Designing a minibinder against a DUF1508 domain-containing protein

The target is a DUF1508 domain-containing protein from Pseudomonadota.

Target sequence: MSSKFELFRSPKDNLFYFHLKNSKGEIILQSEGYTTKANCQNGIRSVKKNAALDKAYQTNAKHFSLKSVDNGKIIASSEKYASEELAQKGMAAVKKNAPNAESIDLTVRKRTVKNK

Starting binder: DKYLEVISIILYYVKKFKKYEIYPSPDYENKTIEVVAYIYDSEEKVDKLLDKIFKALKKAGFESELEMFENKVYKVYYIEINVNVN

Backbone model:
């Protein structure tokens, strides 16, 4: 029912990503790719820290990005919305829900085999 | 070249699947290589693939660690293969 972050490793480039999904399962933020899971988890924390700060957002009509106020780097972005009004609603949803959203690690280890 | 040997062993088994992605990442400083293989097939077949690769690497004299994961977003299984090439 609540918004959640989902962390996964993509088969398309072998990088780690997170999505923020609203309660309807729609993606409202998408991260850039990270080489390690730890850095991707740090990105989620950075979103939670910055999401309530108006100055962390960059808007371009039907699209927005969230940046770290500490270093100015983009952490995550929205998809392109059908209208500016929908983009503004998406941004408001991020502001409201991201700080307290649960983080779900979808990298579920099934098995390990190794030499002794 | 031991890095090419490791990649060739892994690819021999992986290429038998209809759909896959493979990503080798050698670390020449530490003399290791990570190969990540994404396999679009059943858990059972990927689990058996892991065992075949581990046995083949061991037979070739390589120490390795293999970890199997499920990516539920893309509905794919993948194996992270870490090999010491000395």
């Amino acid at each position: 029912m609540s918004s959640k972050f989902e962390l996964f490793r993509s088969p398309k480039d072998n990088l780690f990503y997170f999505h923020l999904k609203n309660s309807k399962g729609e993606i409202i933020l998408q991260s850039e790719g990270y080489t390690t899971k730890a850095n991707c988890q740090n990105g989620i924390r950075s979103v939670k820290k910055n999401a309530a700060l108006d100055k962390a957002y960059q808007t371009n009509a039907k699209h927005f990005s969230l940046k770290s106020v500490d270093n100015g780097k983009i952490i995550a972005s929205s998809e392109k919305y059908a209208s500016e009004e929908l983009a503004q609603k998406g941004m408001a949803a991020v502001k409201k829900n991201a700080p307290n959203a649960e983080s779900i690690d979808l990298t579920v280890r099934k098995r390990t085999v190794k030499n002794k | 070249d031991k890095y090419l040997e490791v990649i060739s062993i892994i690819l021999y088994y992986v290429k038998k699947f209809k759909k896959y992605e493979i990503y080798p990442s050698p670390d020449y400083e530490n003399k290791t290589i990570e190969v990540v293989a994404y396999i679009y097939d059943s858990e059972e077949k990927v689990d058996k693939l892991l065992d075949k690769i581990f046995k083949a690497l061991k037979k070739a004299g390589f120490e390795s660690e293999l970890e199997m994961f499920e990516n539920k977003v893309y509905k794919v299984y993948y194996i992270e293969i870490n090999v010491n090439v000395n």

Every structure and binding outcome here is a computer prediction, not a measurement.

1. Problem: True or false: the E43K, L66I, Y78R mutant binds less tightly than the starting design. Solution: True, predicted binding is far weaker. On the binder's fourth strand, Arg78 replaces a tyrosine against target Arg9, bringing like charges together, and binder Glu34 loses its salt bridge there. Repulsion is a plausible cause. Lys43 on the second helix loses a faint touch on target Lys110, while Ile66 on the third strand keeps its backbone bond to target Val113.

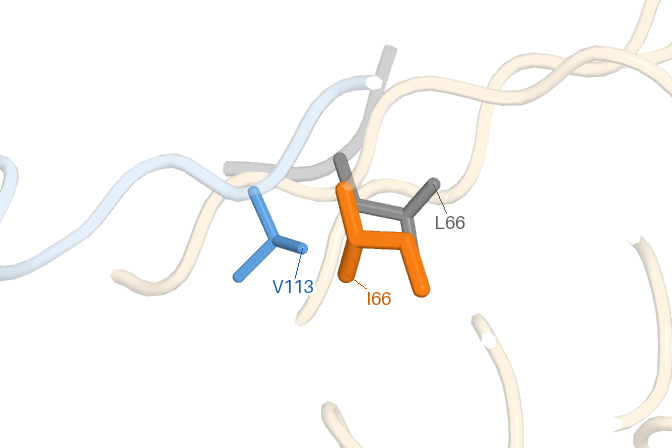
L66I beside target Val113, with the old side chain gray, the new one orange and target residues blue. Throughout, dashed lines are the polar contacts of just the one model drawn; the description keeps to bonds found in a majority of the models.

2. Problem: After L66V, how well does this binder bind? Solution: Probably about as well as before. Position 66 holds target Val113 through a backbone hydrogen bond, which valine makes just as leucine does.

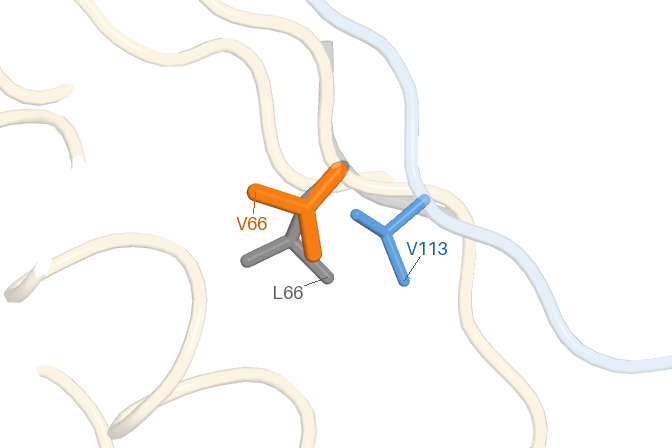
L66V beside target Val113.

3. Problem: Is E67P harmful or helpful? Solution: Neither; it is predicted to be roughly neutral. This third-strand position swaps a salt bridge to target Arg109 for packing against it, and still touches target Thr112. The charge pair seems dispensable.

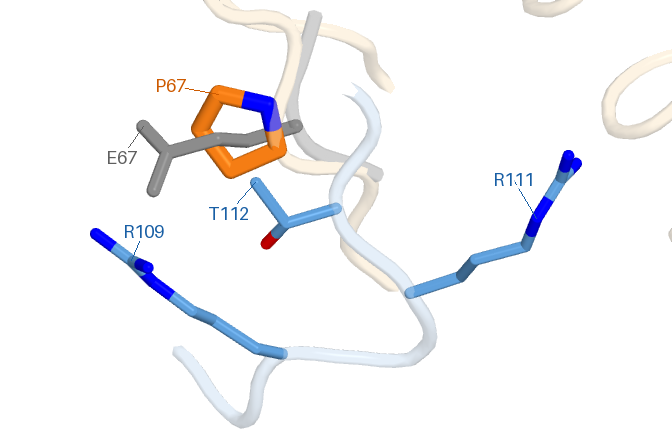
E67P with target Arg109, Arg111 and Thr112.

4. Problem: How would binding shift with E43A, D47Y and L50Y? Solution: It would likely weaken sharply. On the second helix, Tyr47 still touches target Arg111 but forfeits aspartate's salt bridge and hydrogen bond, and Ala43 loses touch with target Lys110. Tyr50 adds packing on target Arg111 and a hydrogen bond to target Val113, yet the neighbouring binder strand and loop lose contacts. Two new rings may crowd this patch.

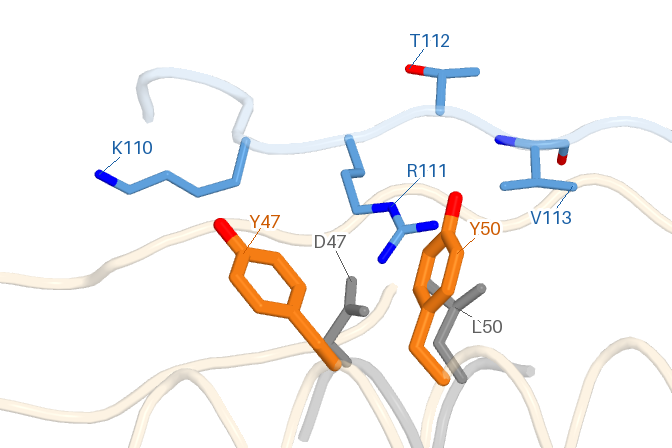
L50Y and D47Y with target Arg111 and Val113.

5. Problem: Characterise the effect of E43Y, L50R and D51Y. Solution: Unfavourable: modelled binding suffers badly. On the same helix, Arg50 keeps leucine's contact with target Val113 but puts positive charge beside target Arg111, just as Tyr51 removes a salt bridge to it. That combination probably outweighs Tyr43's new packing on target Lys110.

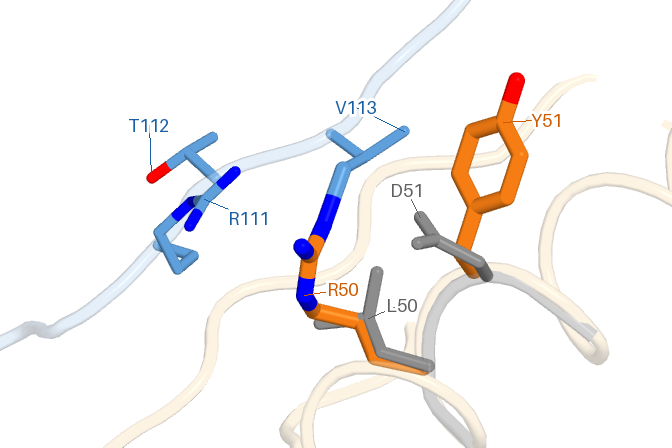
L50R and D51Y with target Arg111 and Val113.

6. Problem: Is binding lost with Y38F, L66M and F69N? Solution: Yes, predicted binding declines. Phe38, on the second strand, keeps packing but cannot hydrogen-bond to target Ser10 and Asn14. Met66 retains its backbone bond. On the third strand, Asn69 only grazes target Thr107 and Arg109, which phenylalanine rested against, so losing that ring may matter.

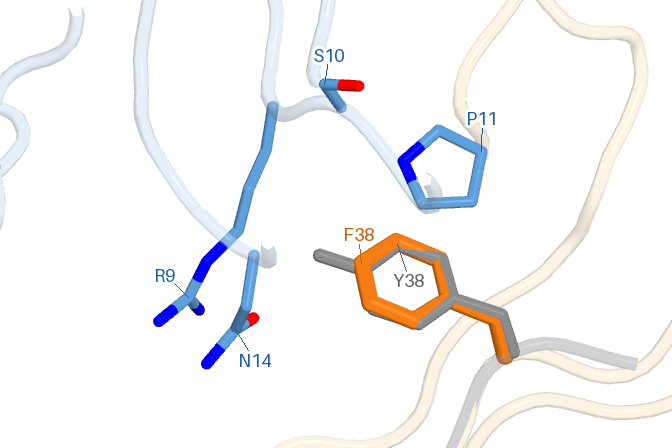
Y38F with target Arg9, Ser10, Pro11 and Asn14.

7. Problem: True or false: the L66V, E70T, Y77R mutant binds less tightly than the running best. Solution: True, according to the prediction. Thr70, on the third strand, loses glutamate's backbone bond to target Val108 and salt bridge to target Lys110. Arg77, on the fourth, loses tyrosine's light touch on that lysine. L66V alone is neutral, so suspicion falls on the other substitutions or their combination.

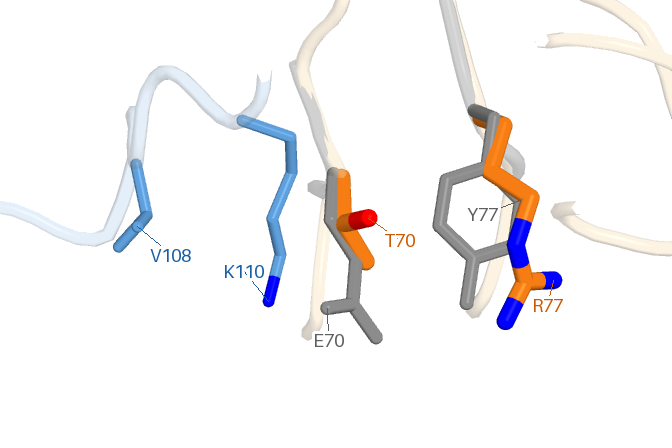
E70T and Y77R with target Val108 and Lys110.

8. Problem: After D47T, how well does this binder bind? Solution: Probably about as well as before. Threonine stays against target Arg111 without aspartate's salt bridge or hydrogen bond. Binder Asp51 also pairs with that arginine and may suffice. Losing Asp47's bonds therefore seems too little to explain mutant 4.

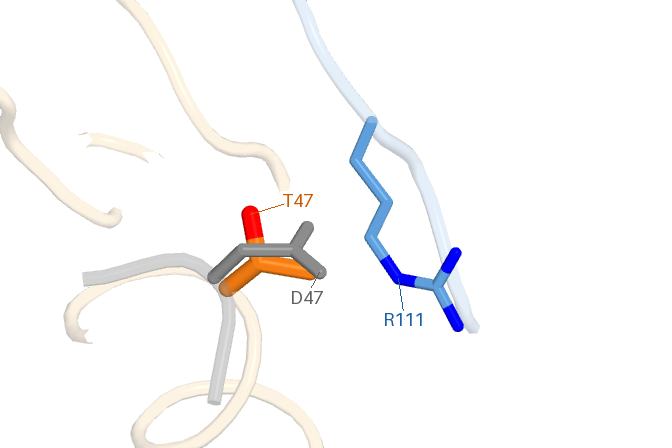
D47T beside target Arg111.

9. Problem: Is E70R harmful or helpful? Solution: Neither, in the model. Arginine gives up the same bonds to target Val108 and Lys110 that threonine does. The contacts don't explain this tolerance, but it suggests that those losses alone do not account for mutant 7.

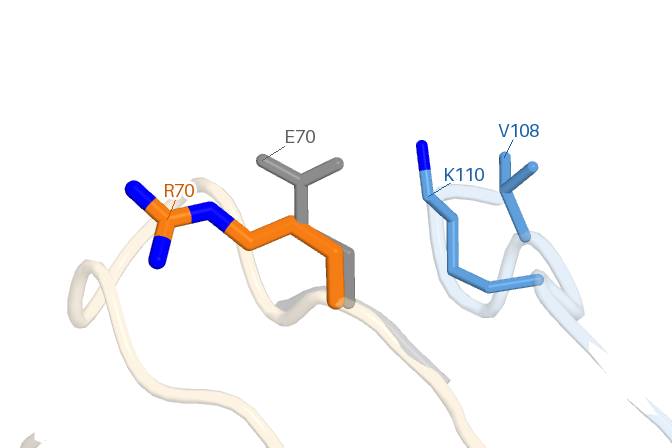
E70R with target Val108 and Lys110.

10. Problem: How would binding shift with N71R? Solution: It would likely weaken drastically. Asn71, at the end of the third strand, hydrogen-bonds to the backbone of target Arg9. With arginine there, the model cannot place the binder reliably. A long, positive side chain may be unwelcome so near the target's own arginine.

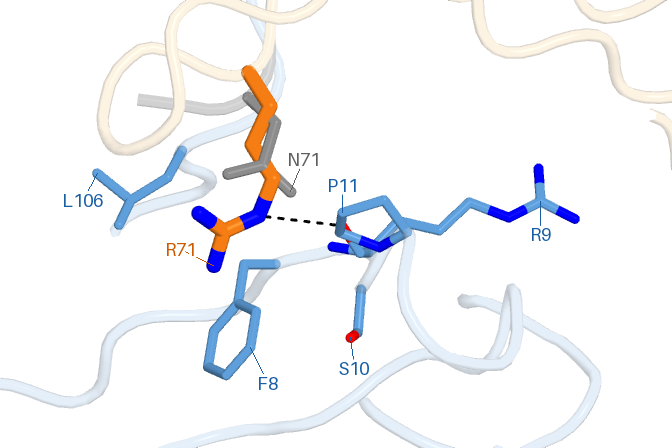
N71R with target Phe8, Arg9 and Ser10.

11. Problem: Characterise the effect of D51L, F54L and Y74F. Solution: Neutral: predicted binding is essentially unaltered. Leu51 trades the salt bridge to target Arg111 for packing, with binder Asp47 still available. Further along the helix, Leu54 covers target Val113, Lys114 and Asn115 as phenylalanine does. Loop residue Phe74 keeps tyrosine's contacts with target Phe8 and Ser10 through Lys12, so the hydroxyl looks unnecessary.

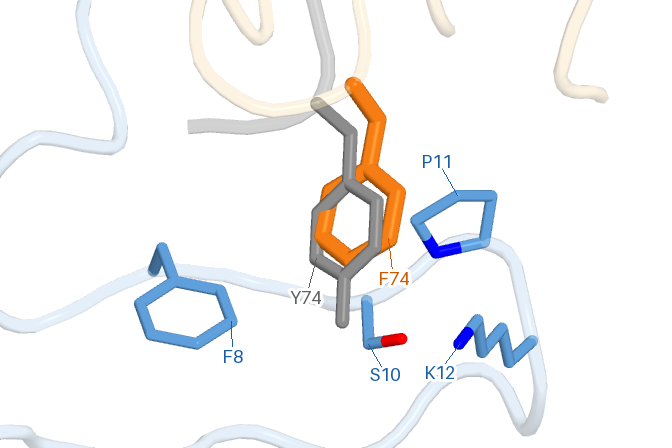
Y74F with target Phe8, Ser10, Pro11 and Lys12.

12. Problem: Is binding lost with D47E, Y78Q and E80W? Solution: Yes, it is expected to decline. On the fourth strand, Gln78 loses most of tyrosine's packing on target Arg9, and Trp80 replaces a salt bridge to Arg9 with packing on it and target Phe16. Glu47 hardly reaches target Arg111. Since position 47 tolerates threonine, the disturbance around target Arg9 is the likelier cause.

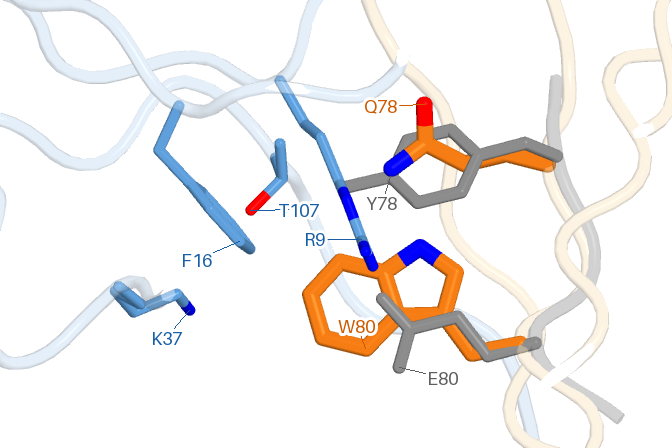
E80W and Y78Q with target Arg9, Phe16 and Thr107.

13. Problem: True or false: the Y77I mutant binds less tightly than the running best. Solution: False; predicted binding is roughly equal. Tyr77 only brushes target Lys110, so little is lost when isoleucine makes no lasting contact. Binder Glu43 and Met68 add packing on target Lys110 and Arg111 respectively, without evident benefit.

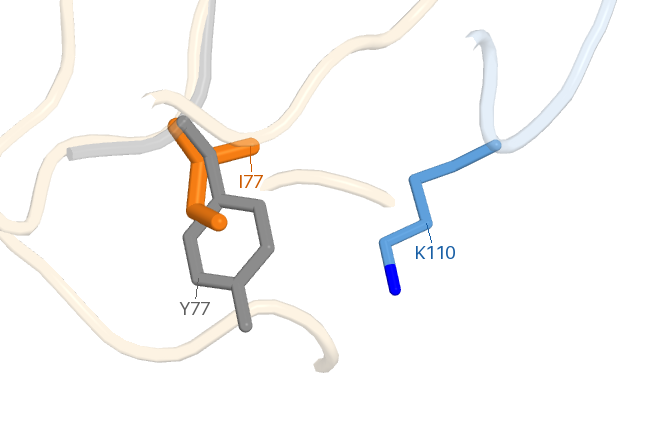
Y77I near target Lys110.

14. Problem: After Y38F alone, how well does this binder bind? Solution: Probably about as well as before. The hydrogen bonds to target Ser10 and Asn14 go, but the ring lies against target Arg9, Ser10 and Pro11. Packing seems sufficient, which makes F69N a stronger suspect in mutant 6.

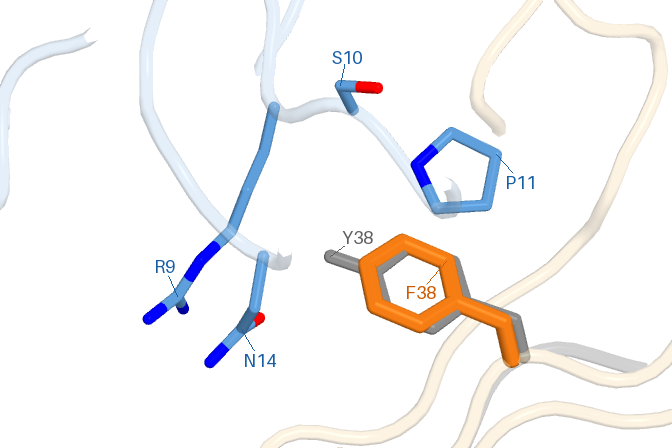
Y38F with target Arg9, Ser10, Pro11 and Asn14.

15. Problem: Is F62Y harmful or helpful? Solution: Neither; the prediction is about level. Either ring at this loop position scarcely reaches target Asn115, and the added hydroxyl finds no partner on the target.

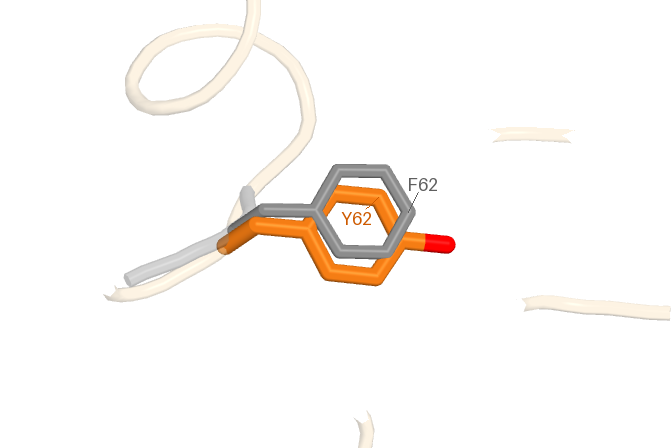
F62Y, with no target residue close enough to draw.

16. Problem: How would binding shift with E65D? Solution: It would probably not shift. The shorter acid on the third strand loses contact with target Thr112 but keeps target Lys114, so the extra reach seems unimportant.

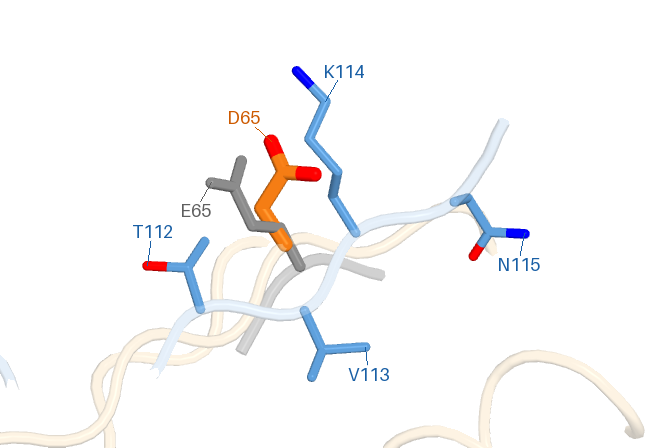
E65D with target Thr112 and Lys114.

17. Problem: Characterise the effect of V73K. Solution: Favourable: predicted binding improves, and this mutant becomes the running best. Like valine, lysine packs from its loop onto target Phe8, despite bringing its charge near target Lys21. Next door, binder Lys72 gains packing and a backbone hydrogen bond with target Leu106, which may explain the gain by extending the strand pairing. Binder Tyr38 shifts a hydrogen bond from target Ser10 to Arg9, while binder Glu34 loses its salt bridge.

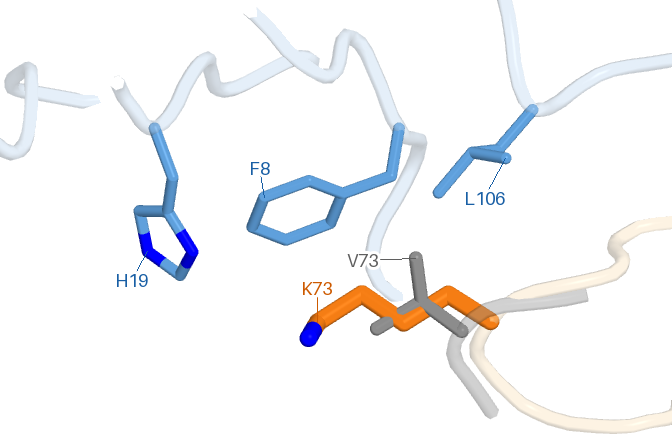
V73K with target Phe8, His19 and Leu106.

18. Problem: Is binding lost when Y40W, M68I and N71E join V73K? Solution: No, it is predicted to improve, and all three carry forward into the running best. Loop residue Trp40 settles on target Pro11, which tyrosine only skims. On the third strand, Ile68 keeps methionine's backbone bonds to target Lys110 and Arg111. Glu71 retains the hydrogen bond to target Arg9's backbone and adds packing on it and target Phe8. An acid plausibly suits this spot better than arginine, though no substitution can be credited individually.

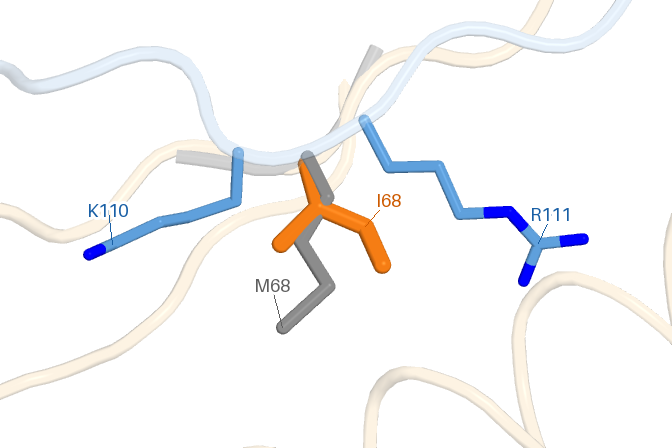
M68I with target Lys110 and Arg111.

19. Problem: True or false: adding Y38W, F62Y and E63D makes the running best bind less tightly. Solution: False; modelled binding is roughly equal. Trp38 loses the hydrogen bond to target Arg9 but keeps the one to target Asn14, along with most of the packing. In the loop, Tyr62 remains peripheral and Asp63 touches target Asn115 as glutamate does.

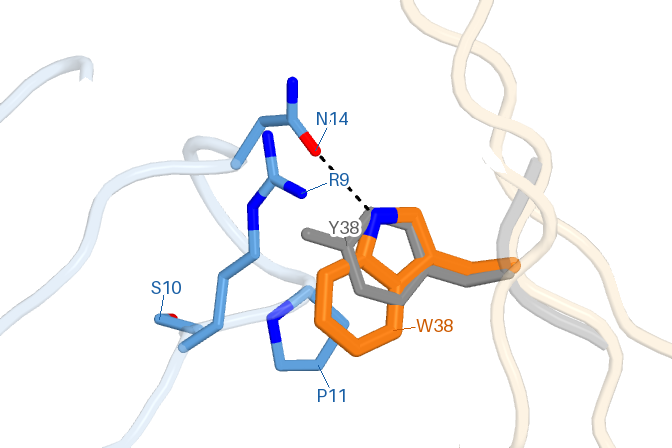
Y38W with target Arg9, Ser10, Pro11 and Asn14.

The best design overall is mutant 18, carrying Y40W, M68I, N71E and V73K. It has a confidently modelled interface and is predicted to bind far better than the starting design.

Final binder: DKYLEVISIILYYVKKFKKYEIYPSPDYENKTIEVVAYIWDSEEKVDKLLDKIFKALKKAGFESELEIFEEKKYKVYYIEINVNVN

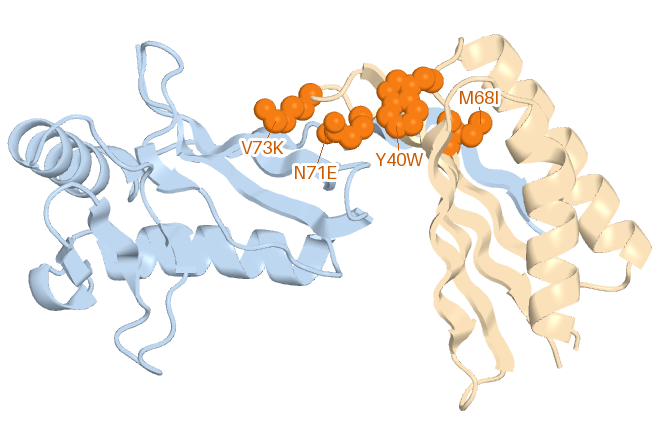
The final complex, with the target pale blue, the binder pale orange and the substituted side chains as orange spheres.

So what does this target want? The predictions favor a binder strand that pairs with target Leu106 through Asn115, using backbone bonds from binder positions 64, 66, 68, 70 and 72. Several side chains along it can vary, though Phe69 looks worth keeping.

They also favor aromatic cover around target Pro11, supplied by binder Tyr23, Tyr38, Trp40 and Tyr74, with the hydroxyls at 38 and 74 optional. Lysine is favored at binder position 73. Near target Arg9, the preferred binder residues are Glu71, Tyr78 and Glu80. On the helix, the models support keeping an aspartate at 47 or 51 for target Arg111, and hydrophobic side chains at 50 and 54 for target Val113.

The clearest thing to avoid is arginine at binder position 71. Arginine at 50 or 78 and paired tyrosines at 47 and 50 also look risky, although they appear only alongside other substitutions.